Biochemist: How does an antibody grip a surface where aromatic and aliphatic side chains lie among charged ones and exposed backbone? That is the problem posed by this T9SS type A sorting domain-containing protein from the FCB group.

The target sequence is: MESYAGLTENDLSKITTVPNPFVVSSRFEVGAYGLEKTIQFHFLPPKCTIRIFNISGDLIQTIEHTNETSIDTWNLQSYNGQEVAFGVYFYHVDAQGIGEHIGKMAIIK

The starting Fv is: VH: QVQLKQSDAELVKPGASVKISCKASGYTSDSSFDHWVKQKPEQGLDWIGYIVAAVGLTKYNEKFKDKVTLTADKSSSTASMHLNSLTSEDSAVYFCKRKHRGIDYWGQGTTLTVSS VL: DILMTQSHKFMSTSVGDRVSITCKASQDVRKFLAWYQQKPGRSPKVLIYSASNRNTGVPDRFTGSGSGTDFTLTISNVQSEDLTDYFCQQDVDDPLTFGVGTKLELK

A model of the two together, with the target as the first chain:
């Protein structure tokens, strides 16, 4: 339980997403630039599971964060590899031995 | 230590409604998924759905979406399951469950008997 | 829906033996699998989470293994209190689904 010493569930409340909202460019060739269509999670514990849900409670994506850093990314795709719709999304962070955190983010035009 | 205490066993008539509650005590978080599970003898366990109290996020198993309504009260750390239009098929033991810090906590179960 | 199959509804064993209970998922569940023990009239008790991690207070004789679709709960040195029901659950996709269980019985 490598990273649990010194971290508490209150530390998880600092977790945030950048950008929020994510404003989708009208240019369809975002993928052609090879960058940019990502949301970053900041202040992550070294290891956690991030689960992303739409407002209907459907699971959109699961990200296993294991690289011992405080940042990870979501490429705005579902687990099936499809681009997600505009709307509000919830992200849940499960940090074993520390606690949990849920936050909101938006993807808009 | 997190403990989940469910409301007492219910004996009800067909067509009635019932509310089963699940109160968390000890260290608790409103960001956790409060799951509900149905268990009938010899039929195993069925997942009913979840609610996250902090944001009101809910998801229902399609099998139960017209039968069940899930609610949560953050101030009392209580999740509740409302079952409507009861029939004998609803007779079962119902459990709430919550994961906290990697550990799954289960309520003691609430036996619902719908007498025909 | 992801079907969780436990191929043996009943398994006979003796105190002191080693027994392995299997669980197969119809789709890849990665390591998102839990094993539960349930005694009659009691709520389920988690033994193993994330396929192989023993829950706090669970004896070392319980070992979980596997990933993807094939999972095994192994009980070494079976004790009399272990002669009860065991089932798996996937936690990768909704609806969450459970195996029907394997009852471990005295030979």

Structural biologist: Every structure and binding effect we discuss is computed, not measured. Numbering runs sequentially along each chain. Binder residues carry VH or VL, and all others are the target's. Each candidate is built on the incumbent, the best design so far, and compared with it.

Biochemist: We begin with VH Ser32Ala and VH Arg101Lys. The serine hydrogen-bonds to Glu100, while the arginine lies against Gly97 and Ile98, bonding to the latter's backbone.

Structural biologist: The predicted effect is positive, and this becomes the incumbent. The alanine rests against Glu100, the lysine's backbone bonds to Gly97 and Glu100, and VH His100 gains a bond to Glu100. The VH loop may fit better, though neither substitution can claim sole credit.

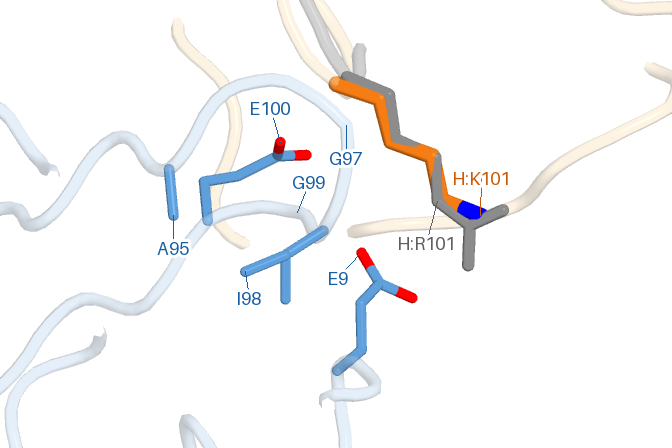
VH Arg101Lys near Gly97, Ile98 and Glu100, with the old side chain gray, the new one orange and target residues blue. In every panel, a dashed line is a polar contact in that particular model; some don't hold up in repeat predictions, and the text doesn't count them.

Biochemist: What about VH Phe33Leu with VH Val55Tyr? The phenylalanine contacts Phe53 and His92, the valine Phe90 and Ile102.

Structural biologist: Computed binding goes down. Both keep their partners, and the tyrosine also reaches Lys104. Its bulk may be awkward, or the cost may come from VH Lys99 now approaching the like-charged Arg51.

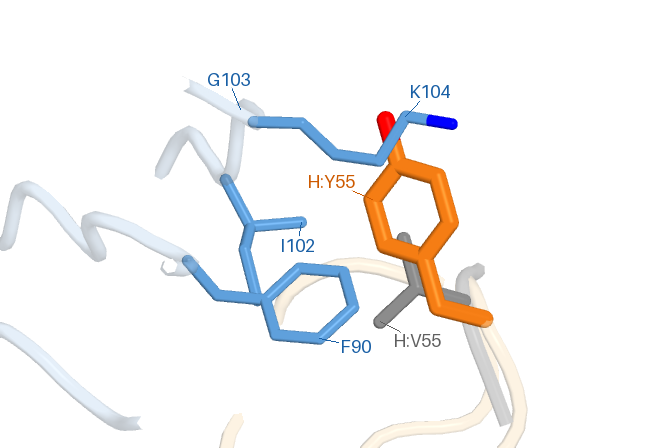
VH Val55Tyr beside Phe90, Ile102 and Lys104.

Biochemist: And VH Tyr50Gly with VH His100Arg? The tyrosine hydrogen-bonds to the Gly57 backbone, the histidine to Glu100.

Structural biologist: That is a large predicted loss, with no reliable binding arrangement. Replacing both hydrogen-bonding rings may remove too much support.

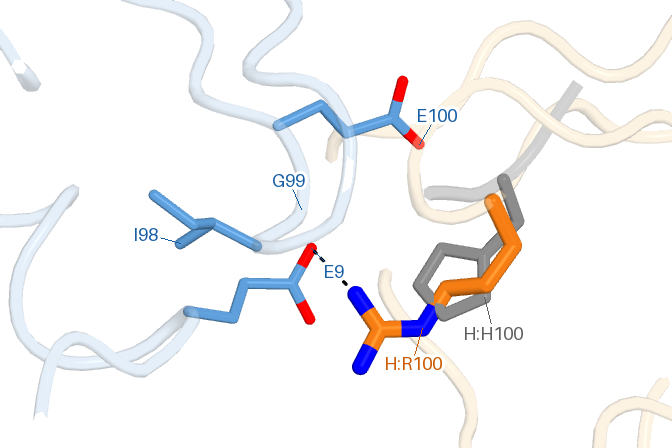
VH His100Arg near Gly99 and Glu100.

Biochemist: Take VH Ser31Lys with VH Phe33Leu. The serine touches Glu100, His101 and Ile102, and its backbone bonds to His92. The phenylalanine meets Phe53 and His92.

Structural biologist: This is expected to be a stronger binder, and both substitutions carry forward. The lysine keeps the backbone bond and lies against Glu100, plausibly a good charge match. The leucine retains both partners, and VL Arg30 bonds to Gln61. VH Lys99 again nears Arg51, so the tyrosine looks the likelier culprit in the earlier leucine pairing.

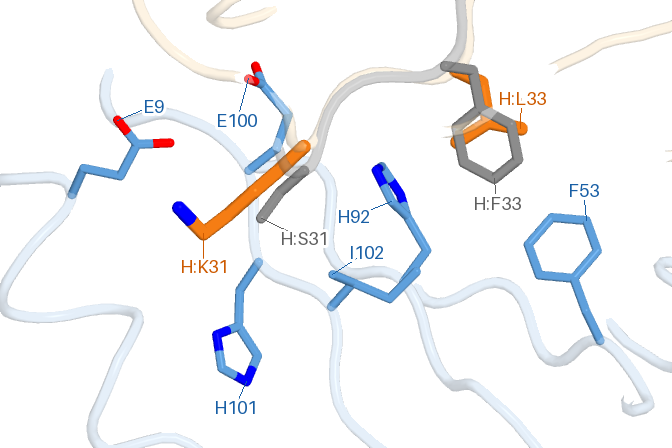
VH Ser31Lys and VH Phe33Leu near Phe53, His92 and Glu100.

Biochemist: Suppose that lysine on Glu100 changes, VH Lys31Asn, along with VL Asp94Glu. The aspartate bonds to the Leu59 backbone and sits near the acidic Asp58.

Structural biologist: The prediction is essentially unchanged, so the incumbent stays. Asparagine keeps the His92 bond and adds one to the Glu100 backbone, suggesting positive charge is optional here. Glutamate leaves the like-charge pairing in place.

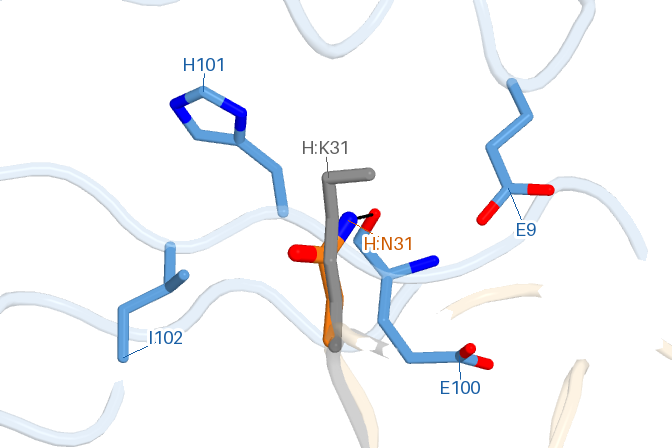
VH Lys31Asn near Glu100 and His101.

Biochemist: Then VH Val55Ile, at Phe90 and Ile102, with VL Asp94Ile, beside Asp58 and Leu59?

Structural biologist: Computed binding holds level. Both isoleucines contact those same neighbors. Removing the acid may relieve repulsion, but its backbone bond goes, as does the bond from VH Ser29 to Glu9.

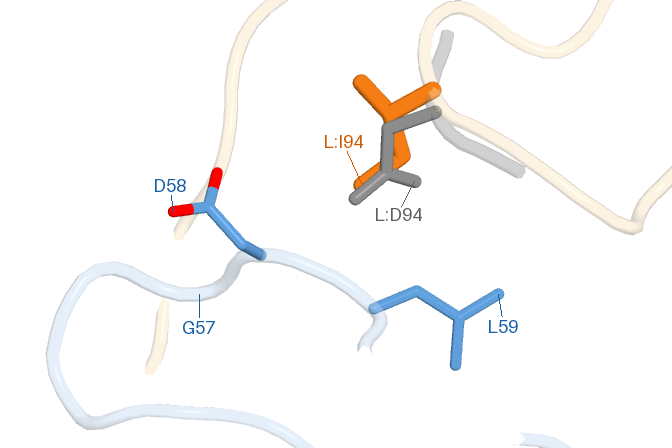
VL Asp94Ile beside Asp58 and Leu59.

Biochemist: How about VL Asp94Leu at that same spot, with VH Thr58Ile? The threonine only grazes Ser56 and Gly57.

Structural biologist: The calculation favors it, giving a new incumbent. The isoleucine remains peripheral, while the leucine nestles against Asp58 and Leu59. Replacing a repelled charge with a nonpolar surface may help. However, isoleucine made the same contacts without a gain, so shape or the accompanying substitution probably matters.

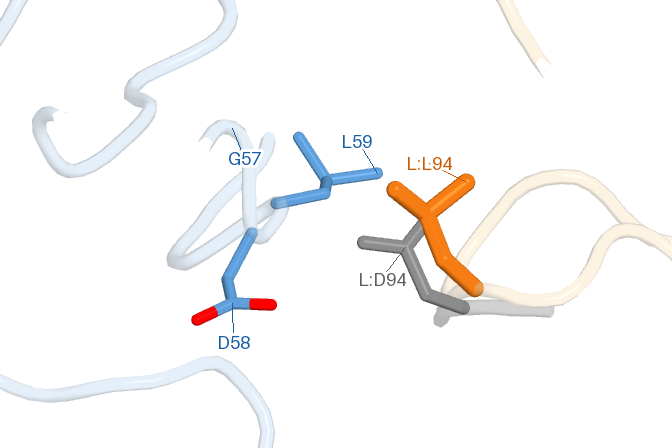
VL Asp94Leu beside Asp58 and Leu59.

Biochemist: Consider VH Val55Arg and VH Leu57Ala. The valine covers Phe90 and Ile102, the leucine Phe53, Gly57 and Phe90.

Structural biologist: Computed binding falls steeply. The arginine leaves Phe90 and lies against Ile102 and the positive Lys104, while the alanine reaches only Phe90. Together they probably uncover much of the hydrophobic patch.

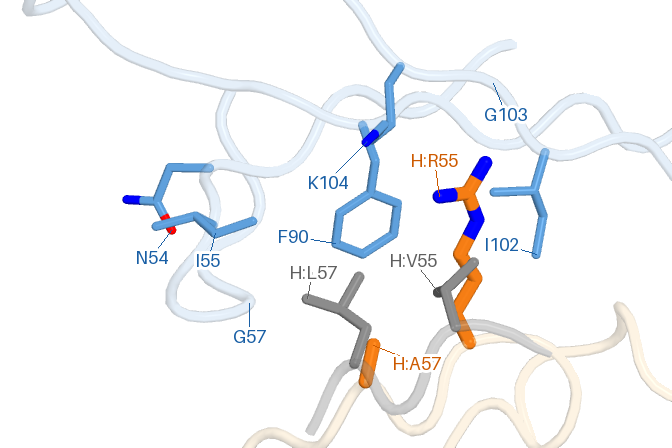
VH Val55Arg and VH Leu57Ala near Gly57, Phe90, Ile102 and Lys104.

Biochemist: What of VH Lys59Leu with VL Arg30Asn? The lysine touches Gly57 and forms a salt bridge with Asp58. The arginine bonds to Gln61.

Structural biologist: The pair is strongly disfavored, and the calculation cannot place it confidently. Losing both long, basic side chains may remove important polar anchors.

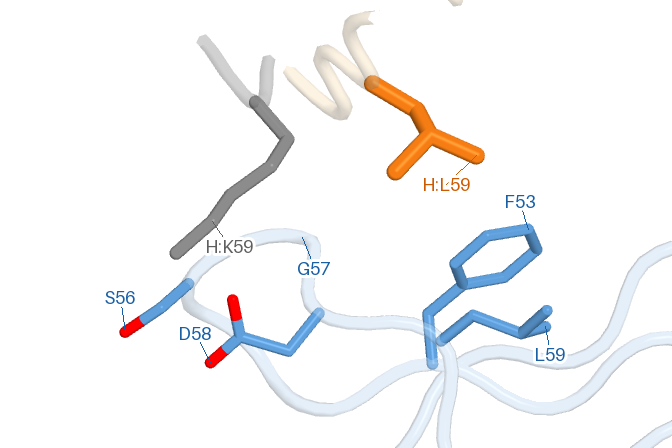
VH Lys59Leu near Gly57 and Asp58.

Biochemist: Now VH Val55Ile, on Phe90 and Ile102, comes with VL Asp93Asn, whose aspartate rests on Tyr79.

Structural biologist: There is no appreciable predicted change. The isoleucine keeps the valine's partners, and the asparagine adds a hydrogen bond to Tyr79. An exposed bond may gain little over bonding to water.

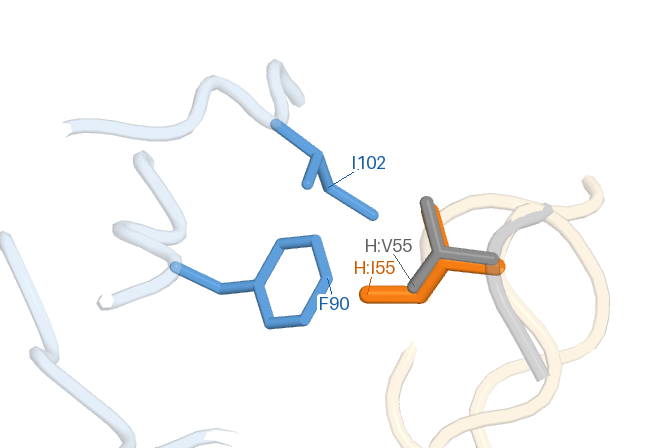
VH Val55Ile beside Phe90 and Ile102.

Biochemist: And VH Gly102Asn with VL Asp91Trp? The glycine brushes the target's Asp94, Ala95 and Gln96, and the aspartate forms a salt bridge with Arg51.

Structural biologist: Expect a much weaker binder. The asparagine contacts Gln96 and bonds through its backbone to the target's Asp94. The tryptophan meets Thr62, but the salt bridge is gone. That loss is a plausible cause, as is strain from replacing glycine.

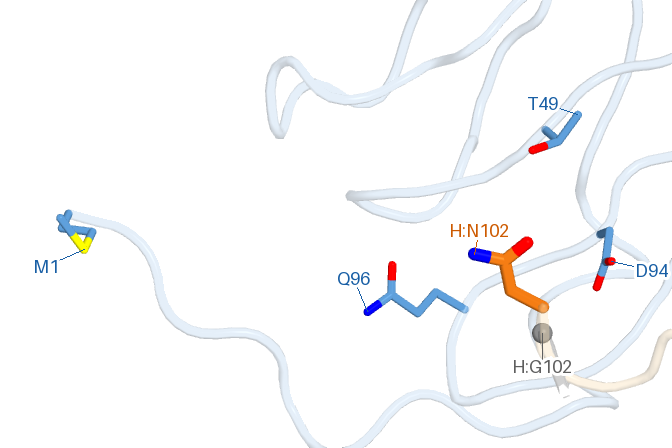
VH Gly102Asn near the target's Asp94 and Gln96.

Biochemist: What happens with VH Val52Ile and VH Asp104Glu? The valine scarcely reaches Ile102, and the aspartate has no lasting target contact.

Structural biologist: The predicted effect is neutral. The glutamate also stays clear of the target. The isoleucine engages Phe53 and Ile102, but VH Leu33 loses His92 and VH Tyr50 packs less against Gly57, perhaps canceling any benefit.

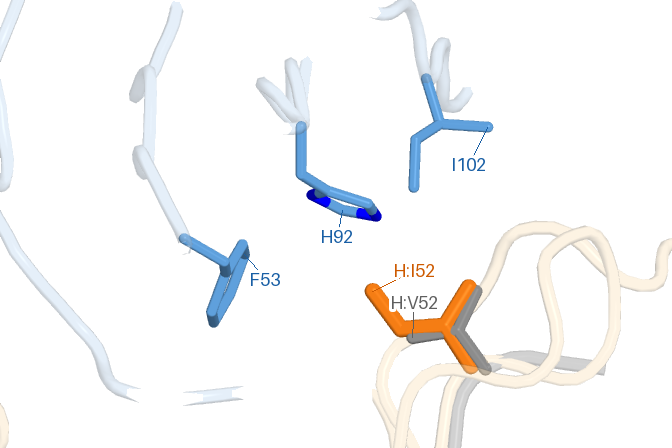
VH Val52Ile near Phe53, His92 and Ile102.

Biochemist: Take VH Tyr50Ala with VH Lys101Ser. The tyrosine lies against Phe53 and bonds to Gly57. The lysine runs along Gly97 and Ile98, with backbone bonds to Gly97 and Glu100.

Structural biologist: The predicted effect is strongly negative. The serine makes hydrogen bonds, including to Glu2 and the Gly97 and Ile98 backbone. But the alanine loses steady contact, and VH Leu33 leaves Phe53 and His92. Polar additions apparently cannot replace that packing.

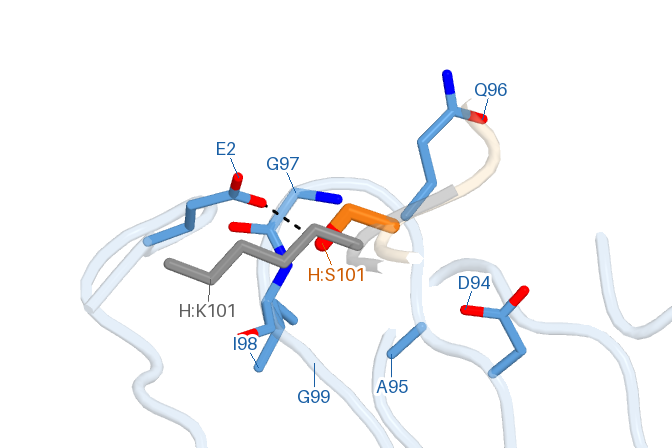
VH Lys101Ser near Glu2, Gly97 and Ile98.

Biochemist: And VH Tyr50Asp with VL Asp91Gln, changing the ring at Phe53 and Gly57 and the acid at Arg51?

Structural biologist: Another large predicted loss, with no trustworthy docked structure. A charge probably suits Phe53 poorly, and glutamine cannot form the salt bridge. Their separate costs are unknown.

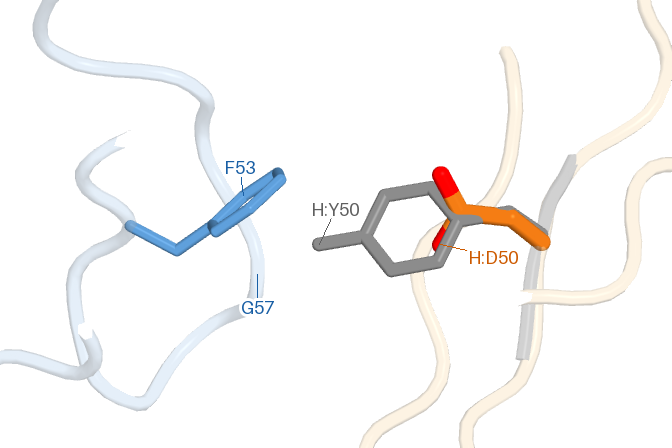
VH Tyr50Asp, overlaid on the incumbent's pose, near Phe53 and Gly57.

Biochemist: How do VH Lys59Phe and VL Asp28Leu fare? The lysine pairs with Asp58, and the aspartate just skims Tyr79.

Structural biologist: The calculation disfavors them. The phenylalanine contacts Gly57 and Asp58, and the leucine's backbone bonds to Tyr79. Neither seems to repay the lost charge pair.

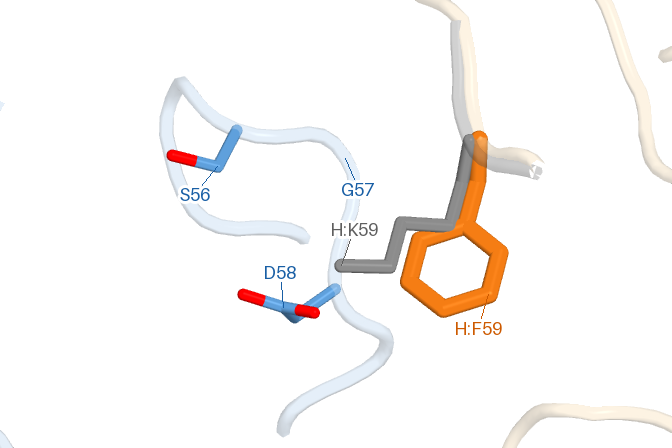
VH Lys59Phe beside Gly57 and Asp58.

Biochemist: What about VH Leu57Phe, at Phe53, Gly57 and Phe90, with VL Leu94Ile, at Asp58 and Leu59?

Structural biologist: Computed binding drops sharply. Both keep their partners, so the contacts explain little. VH Tyr50 loses its packing against Gly57, which might reflect crowding by the new ring.

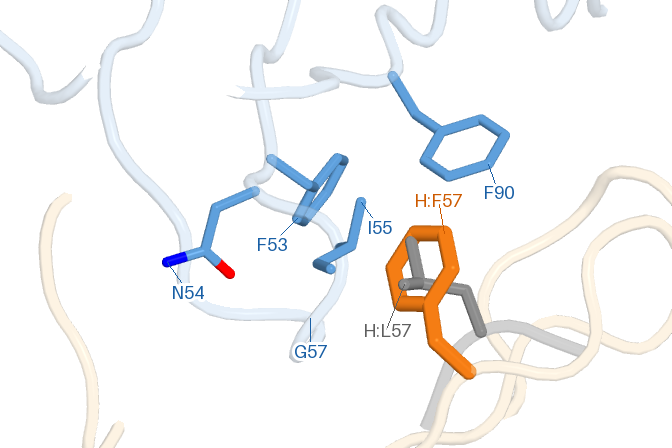
VH Leu57Phe near Phe53, Gly57 and Phe90.

Biochemist: Then VH Leu57Phe at that patch with VH Tyr50Phe, where the tyrosine contacts Phe53 and bonds to Gly57?

Structural biologist: It is expected to be a weaker binder. VH Phe57 keeps the leucine's partners, but VH Phe50 touches only Phe53, and VH Leu33 loses that residue. The missing hydroxyl and the added bulk could both contribute.

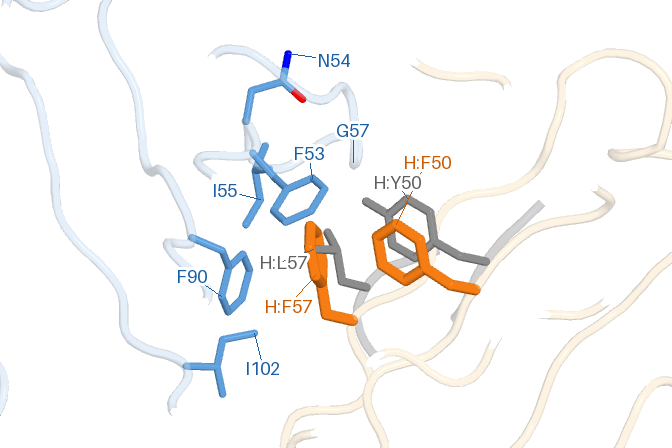
VH Leu57Phe and VH Tyr50Phe near Phe53, Gly57 and Phe90.

Biochemist: Which design comes out best overall?

Structural biologist: The one carrying VH Ser31Lys, VH Ser32Ala, VH Phe33Leu, VH Thr58Ile, VH Arg101Lys and VL Asp94Leu. It shows a large predicted gain over the start, with a confidently modelled interface.

Its sequence is: VH: QVQLKQSDAELVKPGASVKISCKASGYTSDKALDHWVKQKPEQGLDWIGYIVAAVGLIKYNEKFKDKVTLTADKSSSTASMHLNSLTSEDSAVYFCKRKHKGIDYWGQGTTLTVSS VL: DILMTQSHKFMSTSVGDRVSITCKASQDVRKFLAWYQQKPGRSPKVLIYSASNRNTGVPDRFTGSGSGTDFTLTISNVQSEDLTDYFCQQDVDLPLTFGVGTKLELK

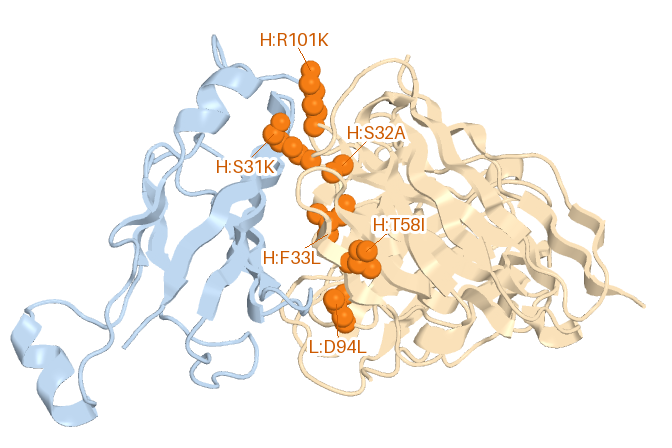
The final complex, with the target pale blue, the binder pale orange and side chains that differ from the start as orange spheres.

Biochemist: So what does this target want?

Structural biologist: The predictions favor moderate aliphatic side chains over Phe53, His92, Phe90 and Ile102: leucine at VH 33 and 57, and valine or isoleucine at VH 55. Beside them, VH Tyr50 offers both a ring and a hydroxyl for the Gly57 backbone.

Around that core, they favor keeping VH Lys59 for Asp58, VL Asp91 for Arg51 and VL Arg30 for Gln61, with leucine at VL 94 against Leu59. VH His100 and VH Lys101 hold the stretch from Gly97 to Glu100, while VH 31 accepts lysine or asparagine, bonding to His92 through its backbone.

Because substitutions come in pairs, individual roles are inferred. Still, the predictions argue against replacing VH Tyr50, putting tyrosine or arginine at VH 55, shrinking or enlarging VH Leu57, or trading either salt bridge for extra contacts.